Designing a nanobody against [ribosomal protein bS18]-alanine N-acetyltransferase

The target is [ribosomal protein bS18]-alanine N-acetyltransferase from Gammaproteobacteria.

Target sequence: MRQTQLWRLLEGERLVGHGVVQIILDEAHLLNITVKPENQGRGLGLTLLEHLMSRAYAASARECFLEVRDSNTGAFKLYERYGFNEIGRRRDYYPAVGGREDAVVMACTLVD

Starting nanobody, numbered sequentially rather than by an antibody scheme: EVQLVESGGGLVQAGGSLRLSCVASGITISNAVMAWYRQPPGNERDWVATIGRFRTMYADSVKGRFTVSRDNAKNTLYLQMNSLEPEDTATYYCWDDGRDIWGQGTLVTVSS

The two are predicted to dock like this:
Amino acid sequence: MRQTQLWRLLEGERLVGHGVVQIILDEAHLLNITVKPENQGRGLGLTLLEHLMSRAYAASARECFLEVRDSNTGAFKLYERYGFNEIGRRRDYYPAVGGREDAVVMACTLVD
Amino acid sequence: EVQLVESGGGLVQAGGSLRLSCVASGITISNAVMAWYRQPPGNERDWVATIGRFRTMYADSVKGRFTVSRDNAKNTLYLQMNSLEPEDTATYYCWDDGRDIWGQGTLVTVSS
Repeated sequence: MRQTQLWRLLEGERLVGHGVVQIILDEAHLLNITVKPENQGRGLGLTLLEHLMSRAYAASARECFLEVRDSNTGAFKLYERYGFNEIGRRRDYYPAVGGREDAVVMACTLVD
Repeated sequence: EVQLVESGGGLVQAGGSLRLSCVASGITISNAVMAWYRQPPGNERDWVATIGRFRTMYADSVKGRFTVSRDNAKNTLYLQMNSLEPEDTATYYCWDDGRDIWGQGTLVTVSS
């Protein structure tokens, strides 16, 4: 069964970020993650990832997958710091100025 | 009723150490995503550290000096703060992700 979840991270009433996660059997697919610019790379992105992955685990996911633009070094580094590893690429997956851009495919195993 | 109560704050000289405690009641914290935040006087609340099911993460400004941990038997979250600097002066808050609740805060003042 496929379940799509929107999970938000708040600080009081102030939105810090959110994520859209699709659960298919034991797989989580991180479809979108949004962290306000002032919080990017400061560990609030890591806290949001921990929040999302903990909820995905409670929903029986044991592995998470995502795609990120090849040029998005900041997001790639955030995911790598959390524990995601590159497992592949999708050639010309994203539209870009002057053509198309690859997606980097990453995965993380959700274990205690 | 779910409650978080911080303690251990006080006045300390630069270079000193403090250990903050956050005692939880009404919830079990052993696998919970929890965090420490701090609010310097006249400033917004800043993230300090997160401990979760999978990862423990720190803000760059405290990495190497602060350690978050928990004692499951006492249902207590700790923040060990070493090599304190005047810039660490703030009210420190414990936060629980699962219930989105905050403690009352404990004031830490670091004098030069």

All structures and outcomes here come from computation, not from measurement.

What does isoleucine in place of the binder's Arg55, in CDR2, do?

Result: Predicted binding is greatly reduced. Arg55 lies against target Tyr82 and hydrogen-bonds to its backbone, whereas the variant cannot be placed reliably. Isoleucine's side chain cannot donate a hydrogen bond, which may explain the loss.

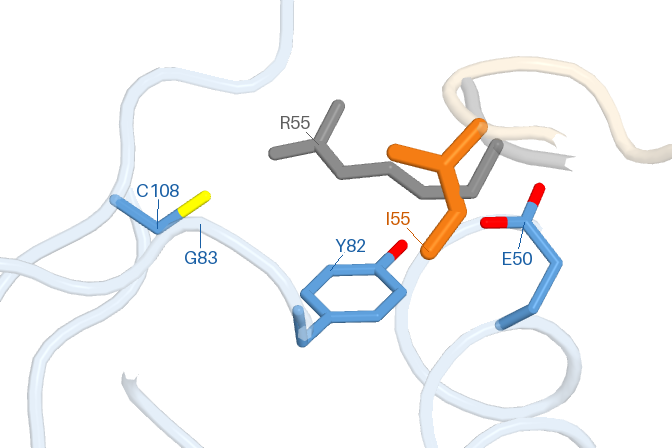
Isoleucine (orange) in place of Arg55 (gray), with target Glu50, Tyr82, Gly83 and Cys108 (blue). Each close-up shows one of several predicted models, with close polar atoms joined by dashes; only those that persist from model to model count as bonds in the text.

How does histidine in place of the same Arg55 fare?

Result: Predicted affinity falls. Histidine keeps both interactions with target Tyr82 and adds hydrogen bonds to target Glu50, while binder Tyr37 loses contact with target Leu44. The local contacts do not explain the decline.

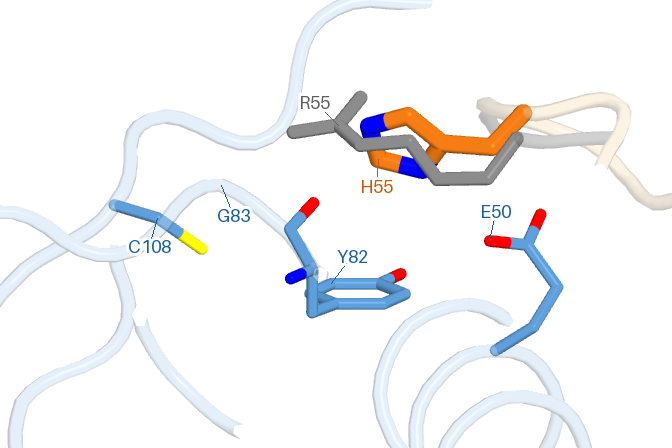
Histidine in place of Arg55, with target Glu50 and Tyr82.

What about serine in place of the binder's Gly52, also in CDR2?

Result: The mutation is computed to be highly unfavorable. Gly52 only grazes target Glu50, yet with serine no dependable complex emerges. The loop may need glycine's small size or backbone freedom.

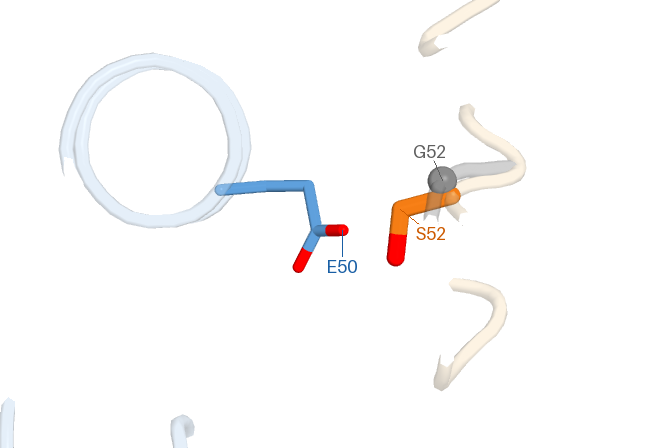
Serine in place of Gly52, overlaid on the earlier pose beside target Glu50.

In the binder's CDR3, what follows from arginine in place of Asp100?

Result: The variant is a poorer predicted binder. Arginine rests on target Leu10, which aspartate only brushed, but binder Tyr37, Trp47 and Trp95 lose their packing against target Glu11, Leu44 and Leu9, respectively. These losses seem to outweigh the local gain.

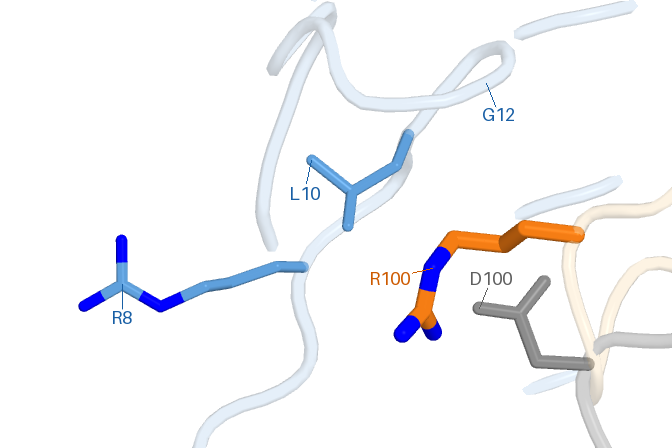
Arginine in place of Asp100, with target Arg8, Leu10 and Gly12.

What happens with leucine in place of the binder's Phe54, in CDR2?

Result: Predicted binding is improved, and this becomes the best design so far. Like phenylalanine, leucine packs against target Met53, Tyr57, Leu110 and Asp112 and makes a backbone hydrogen bond to target Glu50. It trades packing on target Glu50 and Val111 for target Ser54.

Elsewhere, binder Trp47 shifts from target Leu44 to Leu46, and binder Tyr37 leaves target Glu11 and Leu44. The smaller nonpolar side chain may settle more comfortably into its largely hydrophobic patch.

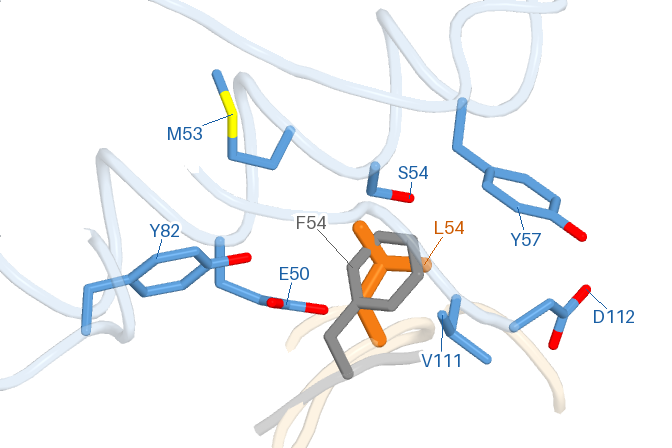
Leucine in place of Phe54, with target Met53, Ser54, Tyr57 and Val111.

With Leu54 carried forward in the binder, what does methionine in place of Arg55 do?

Result: Predicted affinity falls steeply, and no convincing complex is found. Arg55 now makes a backbone hydrogen bond to target Glu50 alongside its bond to target Tyr82. Methionine is long and flexible too, but that seems insufficient without a polar tip.

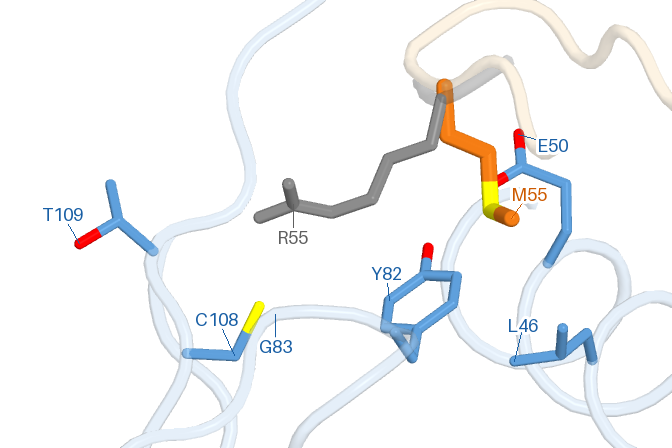
Methionine in place of Arg55, overlaid on the earlier pose with target Leu46, Glu50 and Tyr82.

And valine in place of the binder's Arg55?

Result: This is expected to hurt badly, leaving the nanobody's position uncertain. Short, branched valine cannot reproduce arginine's side-chain hydrogen bonding, so it probably shares isoleucine's difficulty at target Tyr82.

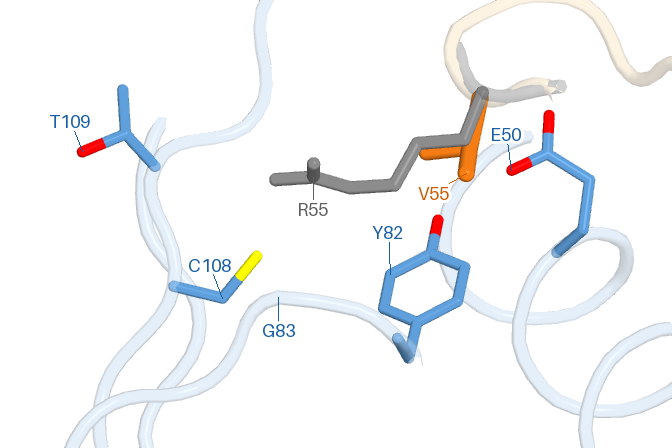
Valine in place of Arg55, overlaid on the earlier pose with target Glu50 and Tyr82.

How does lysine in place of the binder's Leu54 compare?

Result: It makes a much poorer predicted binder, with no trustworthy placement. Leucine nestles among target Met53, Tyr57 and Leu110, where burying a charge is probably costly, even with target Asp112 nearby.

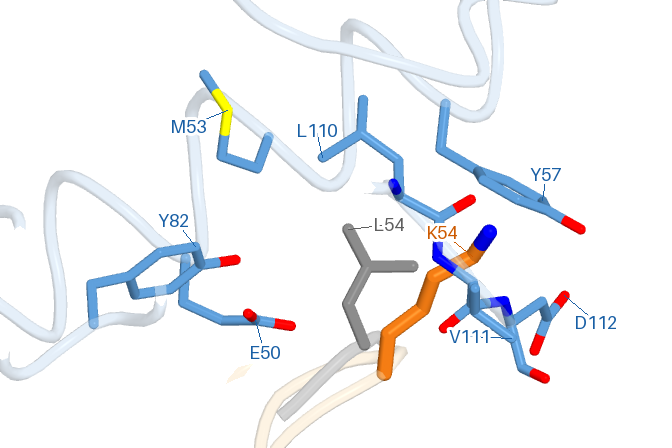
Lysine in place of Leu54, overlaid on the earlier pose with target Met53, Tyr57, Leu110 and Asp112.

What comes of threonine in place of the binder's Arg53, in CDR2?

Result: Predicted binding is essentially unchanged, and Arg53 stays. Threonine gives up the salt bridge to target Asp112 and the packing against target Tyr57, keeps the backbone bond to target Glu50, and hydrogen-bonds to target Ser54. The exchange may roughly balance.

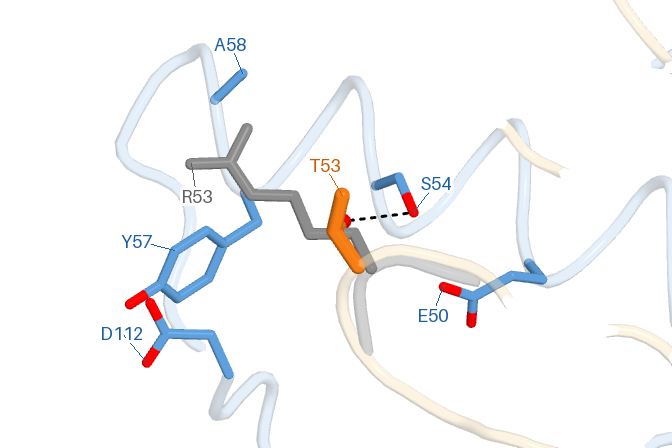
Threonine in place of Arg53, with target Glu50, Ser54, Tyr57 and Asp112.

Further along CDR2, what does glutamine in place of Ala59 do?

Result: This round is computed to be about neutral, so Ala59 remains. Alanine skims target Arg81, and glutamine only skims that residue and target Arg42, suggesting a peripheral position. Binder Asp97 gains packing against target His51, without evident benefit.

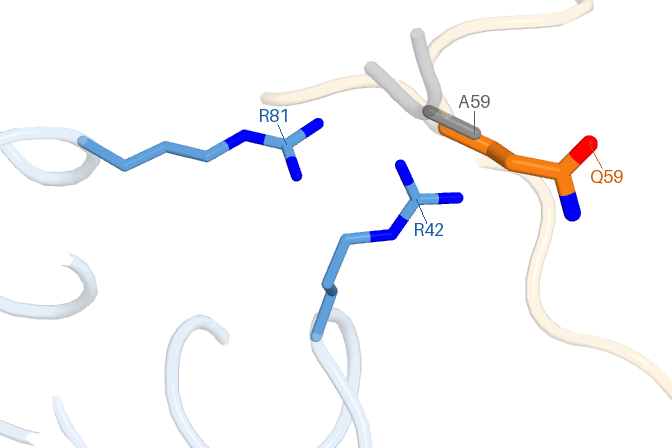
Glutamine in place of Ala59, with target Arg42 and Arg81.

What is the effect of lysine in place of the binder's Asp97, in CDR3?

Result: Predicted binding is sharply reduced. Aspartate hydrogen-bonds to target His51, while the variant has no well-defined docking position. A long, positive side chain may be ill suited beside that histidine and the nearby target leucines.

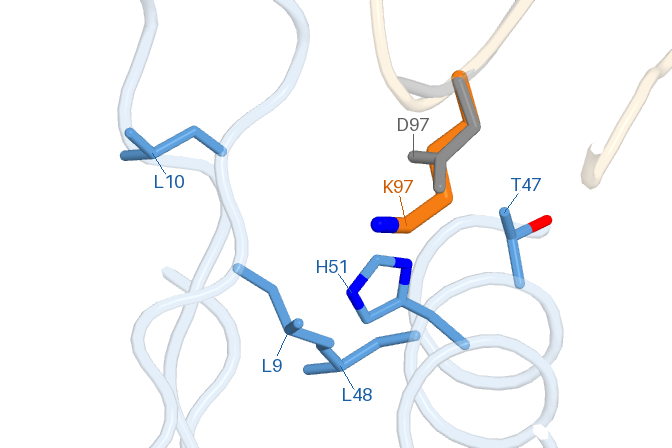
Lysine in place of Asp97, overlaid on the earlier pose with target Leu9, Leu48 and His51.

How about tyrosine in place of the binder's Thr50, in CDR2?

Result: The mutation is computed to be strongly unfavorable, and the complex is no longer reliably modelled. Threonine both touches and hydrogen-bonds to target Thr47. A bulky ring probably cannot fit so close to this helix.

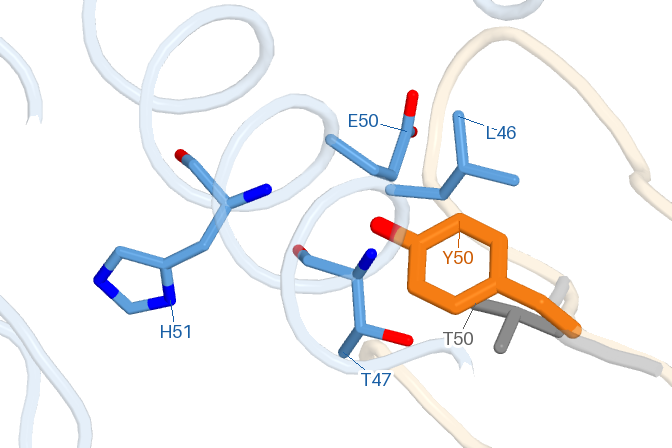
Tyrosine in place of Thr50, overlaid on the earlier pose with target Leu46, Thr47 and Glu50.

What does aspartate in place of the binder's Leu54 bring?

Result: Predicted affinity falls a long way, with no credible bound arrangement. Aspartate would replace leucine's nonpolar packing with a negative charge near target Glu50 and Asp112. Together with the lysine round, this suggests that the patch disfavors either charge.

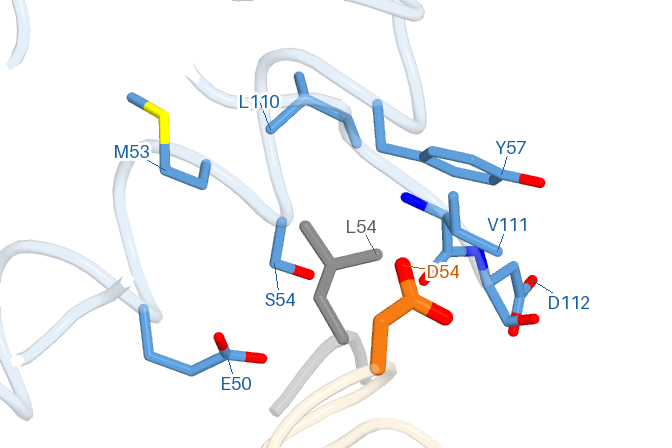
Aspartate in place of Leu54, overlaid on the earlier pose with target Glu50, Met53, Tyr57 and Asp112.

How does tyrosine in place of the binder's Arg55 fare?

Result: It is a far poorer predicted binder and cannot be docked with confidence. Tyrosine can donate a hydrogen bond, but its large, rigid ring may be unable to aim one at the backbone of target Tyr82, as arginine and histidine do.

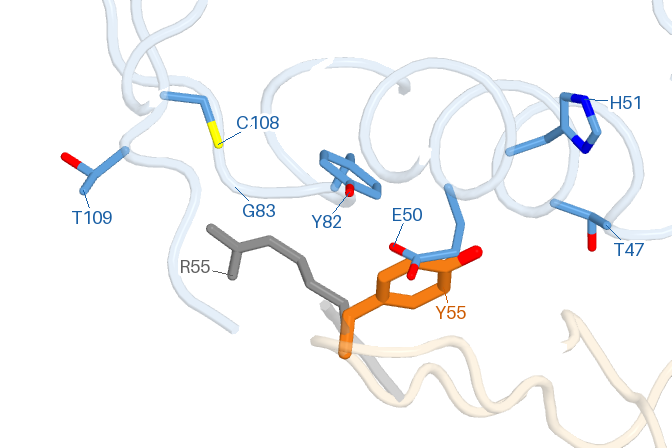
Tyrosine in place of Arg55, overlaid on the earlier pose with target Glu50, Tyr82 and Gly83.

What happens with leucine in place of the binder's Gly52?

Result: This is expected to hurt severely. As with serine, glycine's light touch on target Glu50 gives way to an uncertain placement, strengthening the inference that a side chain here crowds or distorts the loop.

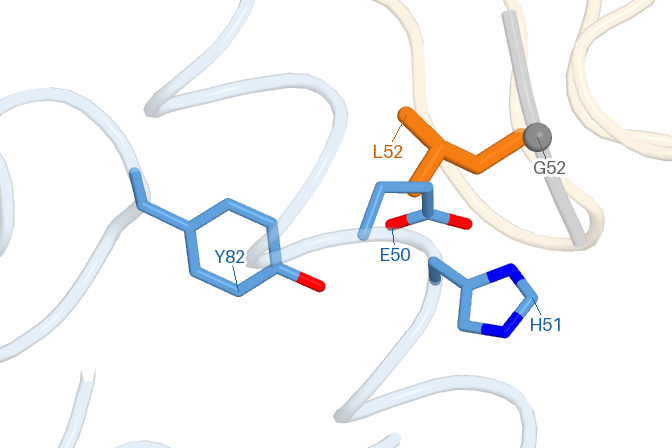
Leucine in place of Gly52, overlaid on the earlier pose with target Glu50, His51 and Tyr82.

What about leucine in place of the binder's Asp97?

Result: Predicted affinity rises, and Leu97 joins Leu54 in the best design so far. The hydrogen bond to target His51 gives way to packing against target Leu9, Thr47 and His51. This partly nonpolar surface seems to prefer a hydrophobic side chain to aspartate or lysine.

Meanwhile, binder Glu44 gains a salt bridge to target Arg42, binder Asp100 settles against target Leu10, and binder Trp95 loses contact with target Thr47.

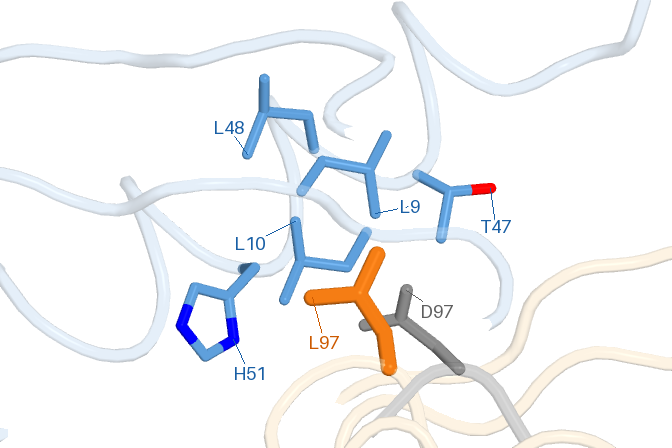
Leucine in place of Asp97, with target Leu9, Thr47 and His51.

On that design, what does glutamate in place of the binder's Asp100 do?

Result: Predicted binding is about the same, and Asp100 is retained. Glutamate keeps the packing against target Leu10 and adds a hydrogen bond to its backbone. That bond may merely replace one made with water.

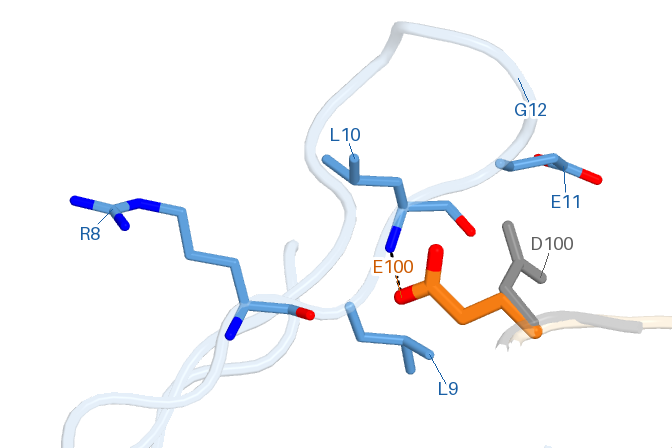
Glutamate in place of Asp100, with target Arg8, Leu10 and Glu11.

The best design overall carries leucine in place of both Phe54 and Asp97. It is a much better predicted binder than the starting nanobody, although its interface is modelled with only moderate confidence.

Final sequence: EVQLVESGGGLVQAGGSLRLSCVASGITISNAVMAWYRQPPGNERDWVATIGRLRTMYADSVKGRFTVSRDNAKNTLYLQMNSLEPEDTATYYCWDLGRDIWGQGTLVTVSS

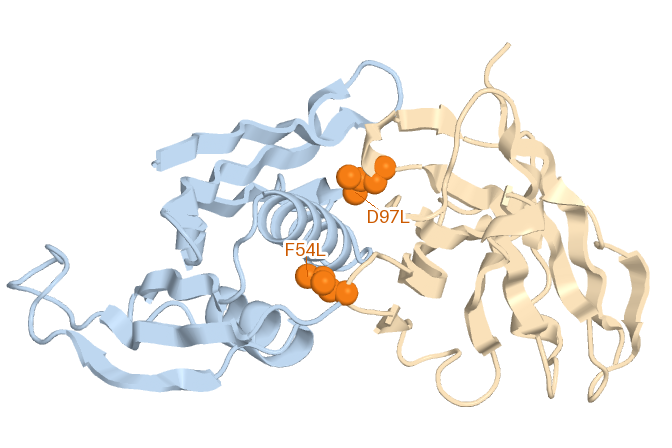
The final complex, with the target pale blue, the binder pale orange, and binder Leu54 and Leu97 as orange spheres.

For this target, the predictions favor hydrophobic side chains at two binder positions: leucine at 54, against target Met53, Tyr57 and Leu110, and leucine at 97, against target Leu9, Thr47 and His51. They also favor a closely fitted CDR2, with small, polar Thr50 bonding to target Thr47, glycine at 52, and Arg55 reaching the backbone of target Tyr82. The backbone of binder residues 53 to 55 holds target Glu50. Framework salt bridges, from binder Glu44 and Asp60 to target Arg42 and Arg81, appear in the model but are not tested directly.

Binder positions 53, 59 and 100 accept threonine, glutamine and glutamate, respectively, with little predicted change. The predictions argue against a charge at binder position 54, lysine at 97, arginine at 100, a bulky ring at 50, a side chain at 52, and every replacement tried for Arg55.